A valine on a loop between two helices sits in the middle of the binding site on this target, the bacteriophage CI repressor N-terminal domain-containing protein from Oleidesulfovibrio. The starting design, a 76-residue minibinder, meets the site with its first two helices. All structures and binding effects described here come from computation, and none has been measured in a laboratory.

Target sequence: MTAAFERIMAELGIVTQTQLSKELGINQASVSIAKRSGDIPPRWLLTLLRKYHLNPDWVMTGLGPKFSVPADYAEAEVQTIRRPDFHLGF

Starting design: SRRELRRLLRNLKEAREEIRQAEKEGNTDQIRDIRDSLRRHLRRVRRSGETGPLARRILRRFRRLIRRAERFLRNN

Structure prediction before any mutation:
Amino acid sequence: MTAAFERIMAELGIVTQTQLSKELGINQASVSIAKRSGDIPPRWLLTLLRKYHLNPDWVMTGLGPKFSVPADYAEAEVQTIRRPDFHLGF
Amino acid sequence: SRRELRRLLRNLKEAREEIRQAEKEGNTDQIRDIRDSLRRHLRRVRRSGETGPLARRILRRFRRLIRRAERFLRNN
């Protein structure tokens, strides 16, 4: 998935593999392996989601929304969701 | 956007220093990788339609760094 690697670099404005390794907190050998293989490690997707709110499906496919928008994000003013994992509970 | 272009400009400045260090070490693989990434970003900025002074500065810096990398690869 060479295109997925390119989407990550472009969206973060990252020019070099050293910059990517610093941004994701990973070693450069892992970056080189992913570039050659086209496989984006799941841990990278989680880091991108957490730091940049990038949708993993968009990163991998280029399709769908670029940013994750949790159901309760559109309802942020009310701070209430229908699912326990997005609700603080009480 | 302007924020994205400023981030890219900062990263280009860092990339220049990485190229300089890789030239000193003779690391042609690293220079080739950076050149290819620079070419991809240049293409992306051109497609974006950005035309302001910041975008022109960024395009100029991309071209300069790409030429520097290409010269090194020809001579090594």
């Amino acid at each position: 998935m060479t295109a997925a690697f390119e989407r990550i670099m472009a969206e973060l404005g990252i020019v070099t593999q050293t910059q990517l390794s610093k941004e994701l907190g990973i070693n450069q050998a892992s970056v080189s392996i992913a570039k050659r293989s086209g496989d984006i490690p799941p841990r990278w997707l989680l880091t991108l989601l957490r730091k940049y709110h990038l949708n993993p499906d968009w990163v991998m496919t280029g399709l769908g929304p670029k940013f994750s928008v949790p159901a309760d994000y559109a309802e942020a003013e009310v701070q209430t969701i229908r699912r326990p994992d997005f609700h603080l509970g009480f | 956007s302007r924020r994205e272009l400023r981030r890219l400009l900062r990263n280009l400045k860092e990339a220049r220093e990485e190229i300089r260090q890789a030239e000193k070490e003779g690391n042609t693989d690293q220079i080739r990788d950076i050149r290819d990434s620079l070419r991809r970003h240049l293409r992306r900025v051109r497609r974006s339609g950005e035309t302001g002074p910041l975008a022109r500065r960024i395009l100029r810096r991309f071209r300069r760094l790409i030429r520097r990398a290409e010269r090194f690869l020809r001579n090594n």

## Variant 1: Asn11

In this binder, lysine in place of Asn11 is not predicted to alter binding. Asn11, on helix 1, hydrogen-bonds to the backbone of target Gly13. Lysine gives up that bond but keeps the packing and backbone hydrogen bond with target Gln19, and some neighboring packing is lost. The Gly13 bond thus appears dispensable on its own. The starting design remains the current lead.

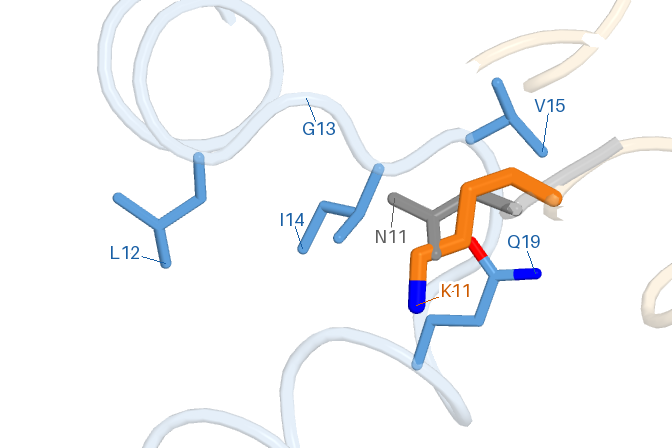
Lysine (orange) in place of binder Asn11 (gray), with target residues including Gly13 and Gln19 in blue. Here and below, any dashes link polar atoms that lie close in one sampled model; only those that persist from model to model count as bonds in the text.

## Variant 2: Leu8

Putting asparagine in place of Leu8 should make binding weaker. Leu8, on helix 1, rests against target Gly13, and the variant cannot be placed on the target with confidence. Glycine has no side chain, so it leaves a flat patch that a hydrophobic residue probably covers better than a polar amide. Leu8 stays.

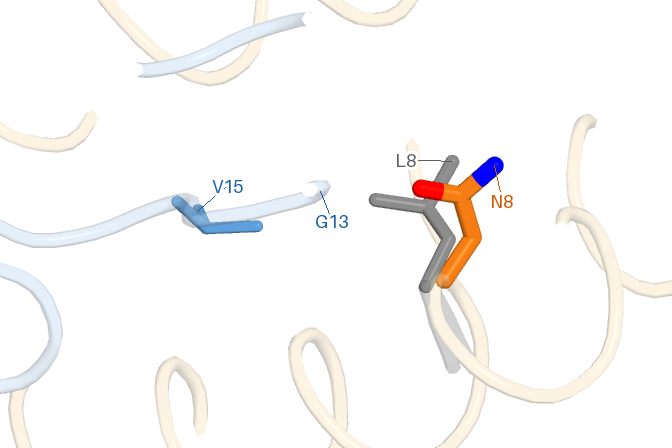
Asparagine in place of Leu8, laid onto the earlier pose, near target Gly13 and Val15.

## Variant 3: Arg3

Relative to the current lead, glutamate in place of Arg3 gives an equivalent predicted binder. Neither side chain at this helix 1 position holds a steady contact with the target, although the pose shifts and binder Arg7 stops packing against target Leu12. The edit is not carried forward.

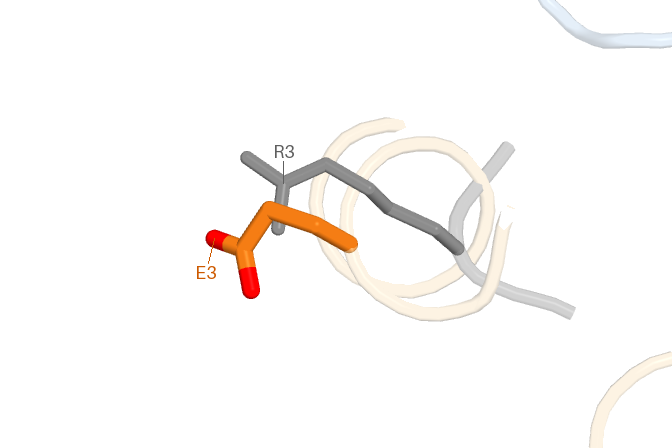
Glutamate in place of Arg3, with no target residue close enough to draw.

## Variant 4: Arg44

Isoleucine in place of Arg44, when compared with the current lead, produces equivalent modelled binding. Arg44, on helix 2, lies against target Ala10. Isoleucine keeps that contact and adds target Glu6, while binder Arg40 reaches target Met1. The position seems to need a packing surface more than a charge. Arg44 is retained.

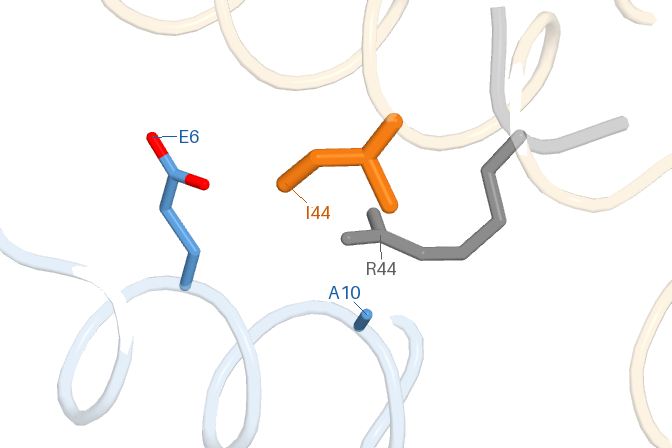
Isoleucine in place of Arg44, beside target Glu6 and Ala10.

## Variant 5: Arg3 and Glu4

In this binder, glutamate in place of Arg3 together with lysine in place of Glu4 boosts predicted binding. Position 3 again has no steady contact. Glu4, on helix 1, sits near the like charge of target Glu11, and lysine turns that pairing into a salt bridge, though it now lies near target Lys66. Binder Arg40 and His41 gain packing on target Met1 and Met9, respectively, while Arg7 loses its packing on target Leu12.

Because the position 3 edit alone was neutral, the charge reversal at position 4 is the likelier cause. Both edits enter the current lead.

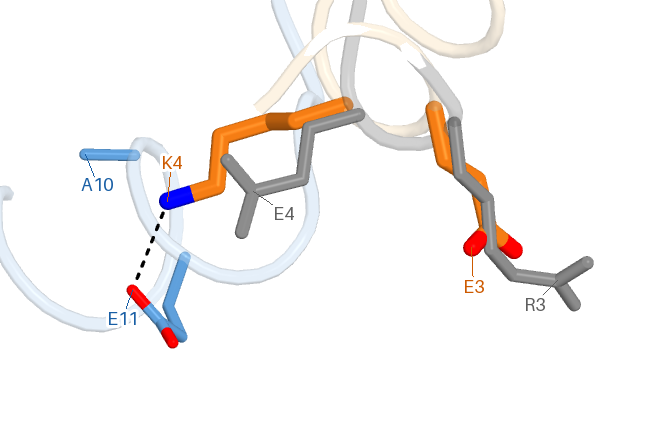
Lysine in place of Glu4 and glutamate in place of Arg3, with target Ala10 and Glu11.

## Variant 6: Leu38

Introducing valine in place of Leu38 should make binding tighter. Leu38, on helix 2, presses on target Val15, which the shorter valine only grazes. Binder Ala15 gains packing against Val15 relative to the previous lead, while binder Phe62 loses it and His41 leaves target Met9. Less bulk may let the target loop settle closer to helix 1. This variant becomes the current lead.

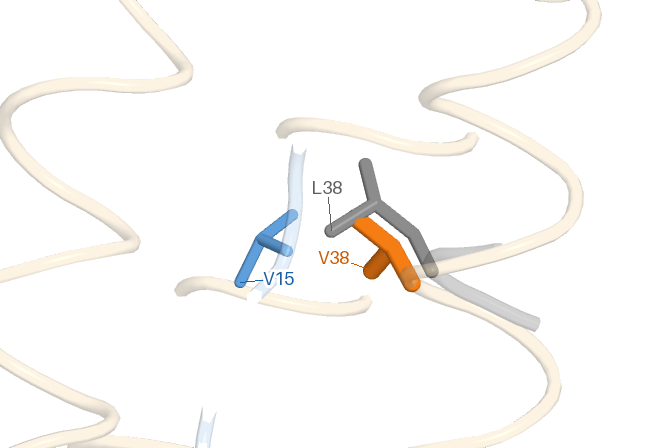
Valine in place of Leu38 near target Val15, with the old binder laid onto the new pose.

## Variant 7: Ala15

Relative to the current lead, glutamine in place of Ala15 gives a far poorer predicted binder. The small methyl group of Ala15, on helix 1, fits against target Val15, and with glutamine no reliable pose emerges. The longer side chain probably lacks room there. Ala15 stays.

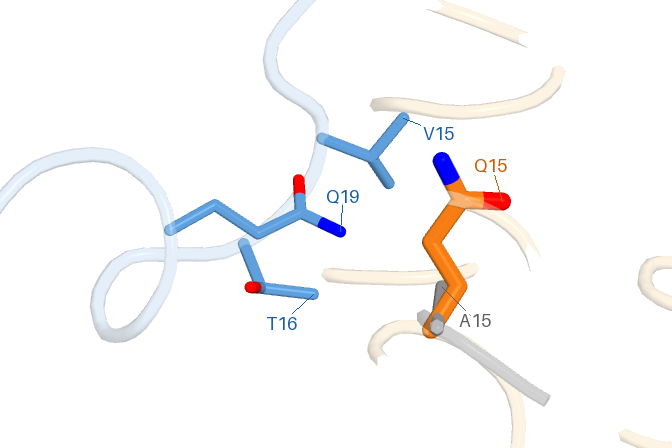
Glutamine in place of Ala15, near target Val15, Thr16 and Gln19.

## Variant 8: Gln30 and Val45

Glutamate in place of Gln30 with isoleucine in place of Val45, when compared with the current lead, produces equivalent computed binding. Both positions are on helix 2, and neither engages the target steadily before or after. Neither edit is kept.

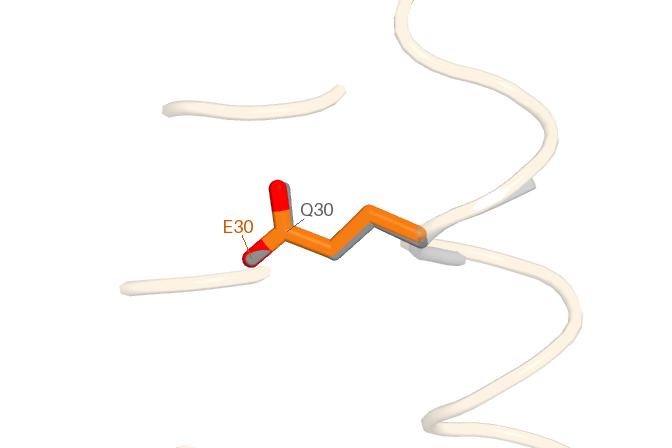
Glutamate in place of Gln30, with no target residue within drawing range.

## Variant 9: Lys24

In this binder, glutamine in place of Lys24 leaves predicted binding about the same. This helix 1 position has no lasting target contact with either residue, so removing its charge costs no evident interaction. The current lead is unchanged.

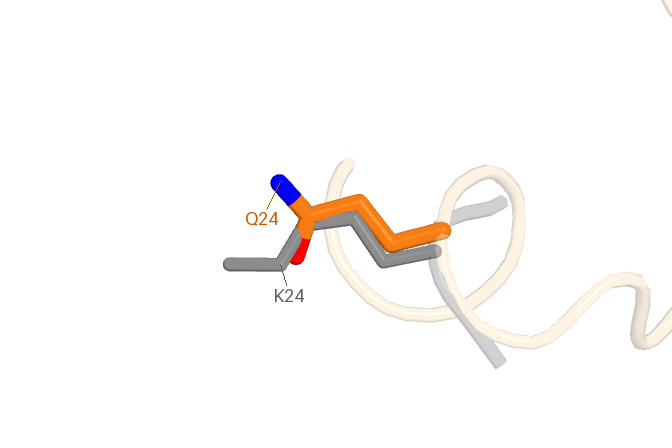
Glutamine in place of Lys24, with no target residue near enough to show.

## Variant 10: Glu3

Placing glutamine in place of Glu3 should make binding no different. In the current lead, Glu3 packs against and hydrogen-bonds to target Gln79, whereas glutamine holds no steady contact. That interaction appears to contribute little. Glu3 stays.

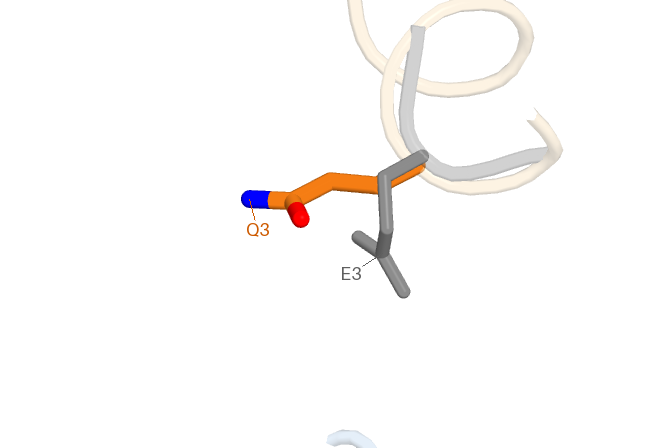
Glutamine in place of Glu3, with the old binder laid onto the new pose and no target residue close enough to draw.

## Variant 11: Arg10

Relative to the current lead, alanine in place of Arg10 yields an equivalent modelled binder. Arg10 lies on helix 1 between interface residues, but neither it nor alanine touches the target consistently. The edit is not adopted.

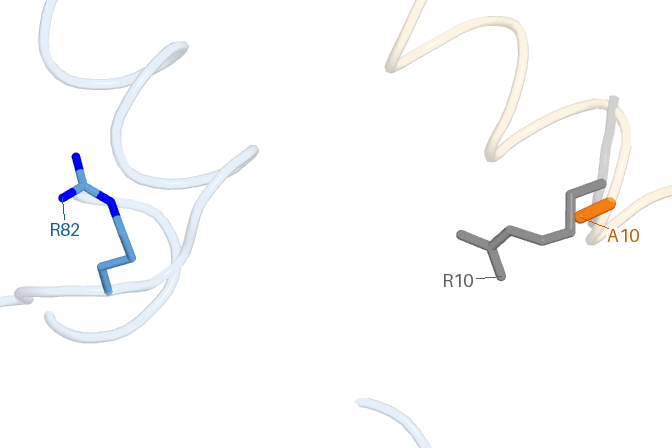
Alanine in place of Arg10, shown with target Arg82.

## Variant 12: Ala15

Leucine in place of Ala15, when compared with the current lead, produces much looser predicted binding. Leucine still packs against target Val15, and binder Ser37 gains packing there too, but binder Leu12 loses Val15 and Arg40 loses its packing on target Glu6. Since polar glutamine and hydrophobic leucine both fare badly, size is the likely constraint. Ala15 again stays.

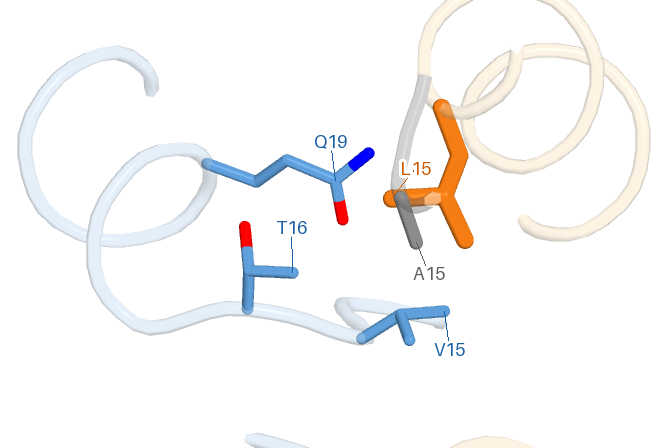
Leucine in place of Ala15, near target Val15, Thr16 and Gln19.

## Variant 13: Phe62

In this binder, alanine in place of Phe62 boosts computed binding. Phe62, on helix 3, has no steady target contact in the current lead, and alanine makes none either. The contacts do not explain the gain, which may arise from how the binder's own helices pack. The edit joins the current lead.

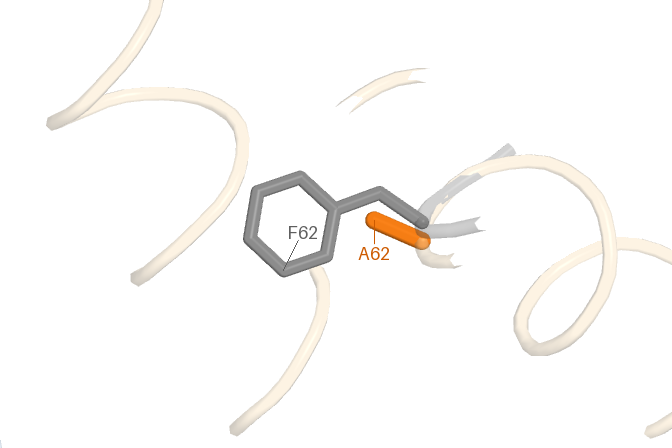
Alanine in place of Phe62, with no target residue close enough to draw.

## Variant 14: Arg7 and Leu8

Adding lysine in place of Arg7 and isoleucine in place of Leu8 should leave binding no different. Arg7, on helix 1, hydrogen-bonds to the backbones of target Glu11 and Leu12. Lysine keeps only the Leu12 bond, but also packs on that residue and forms a salt bridge with target Glu23. Isoleucine covers target Gly13 as leucine does.

Elsewhere, binder Asn11 gains packing on target Val15, binder Asp33 hydrogen-bonds to target Gln17, and binder Lys4 is no longer near target Lys66. The pair preserves a positive charge and a hydrophobic side chain, which may be why it is tolerated. Neither edit is kept.

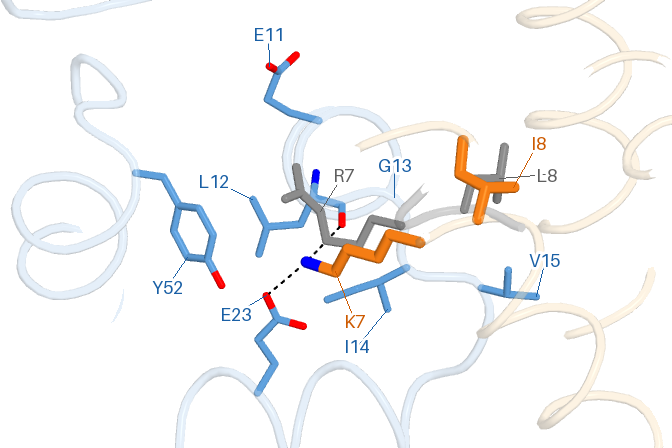
Lysine in place of Arg7 and isoleucine in place of Leu8, with target residues including Glu11, Leu12, Gly13 and Glu23.

## Variant 15: Arg7 and Asn11

Relative to the current lead, glycine in place of Arg7 with phenylalanine in place of Asn11 makes a far poorer predicted binder. The original side chains hydrogen-bond to the target backbone from Glu11 to Gly13. Neither replacement can do so, and the variant has no dependable pose. Glycine may also weaken helix 1, and phenylalanine may crowd the loop, but the two effects cannot be separated. Both edits are dropped.

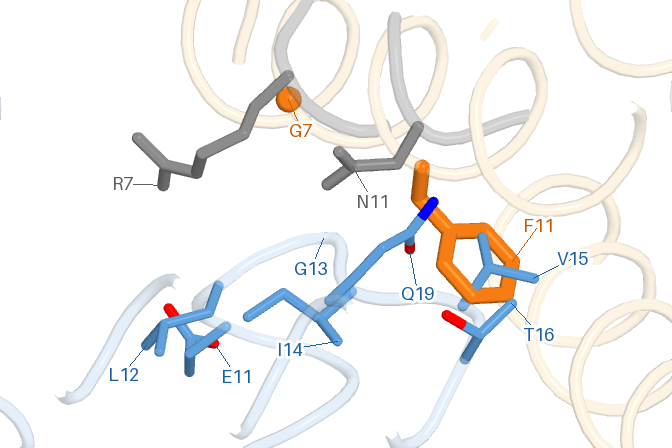
Glycine in place of Arg7 and phenylalanine in place of Asn11, laid onto the earlier pose, along target Glu11 to Thr16 and Gln19.

## Variant 16: Glu14

Asparagine in place of Glu14, when compared with the current lead, produces equivalent predicted binding. Either residue at this helix 1 position only brushes target Gln19, and the loss of binder Arg40's packing on target Glu6 has no clear cost. Glu14 stays.

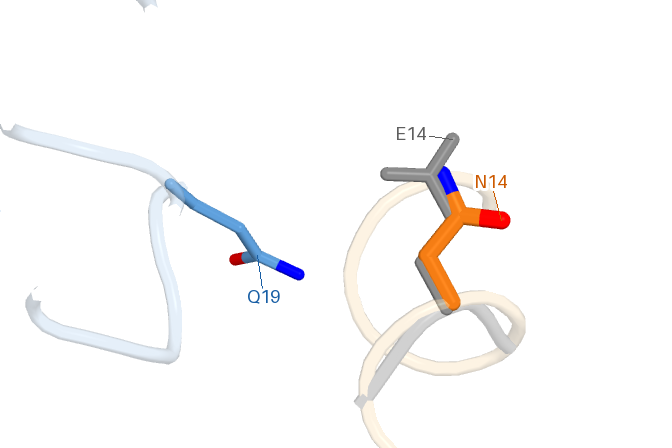
Asparagine in place of Glu14, near target Gln19.

## The final design

The best design is variant 13, which carries Glu3, Lys4, Val38 and Ala62. It is predicted to bind far better than the starting design, with a confidently modelled interface.

Final design: SREKLRRLLRNLKEAREEIRQAEKEGNTDQIRDIRDSVRRHLRRVRRSGETGPLARRILRRARRLIRRAERFLRNN

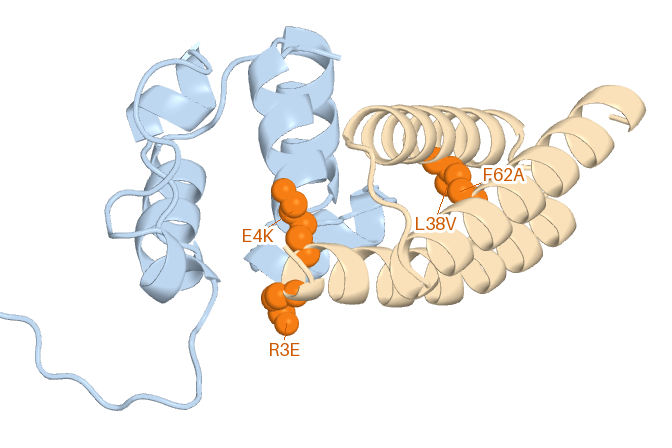
The final complex, with the target in pale blue, the binder in pale orange and the side chains that differ from the start as orange spheres.

## What the target wants

The predictions favor a close, uncrowded fit around target Val15: alanine at binder position 15, packing from binder Leu12, and valine over leucine at position 38. They also favor a hydrophobic residue at position 8 over target Gly13, lysine at position 4 opposite target Glu11, and, for reasons the contacts do not show, alanine at position 62.

Binder Arg7, Asn11, Ser37 and His41 hydrogen-bond to the target backbone from Glu11 to Val15, and lysine is tolerated at position 7 or 11 in the variants tried. Binder Glu18 bonds to target Thr16 and Thr18, Ile34 packs on Thr16, and Asp33 pairs with target Lys35. Of these, positions 18, 33, 34, 37 and 41 remain untested.

The predictions disfavor larger side chains at position 15, a small polar residue at position 8, an acid facing target Glu11, and removing the hydrogen-bonding side chains at positions 7 and 11 together.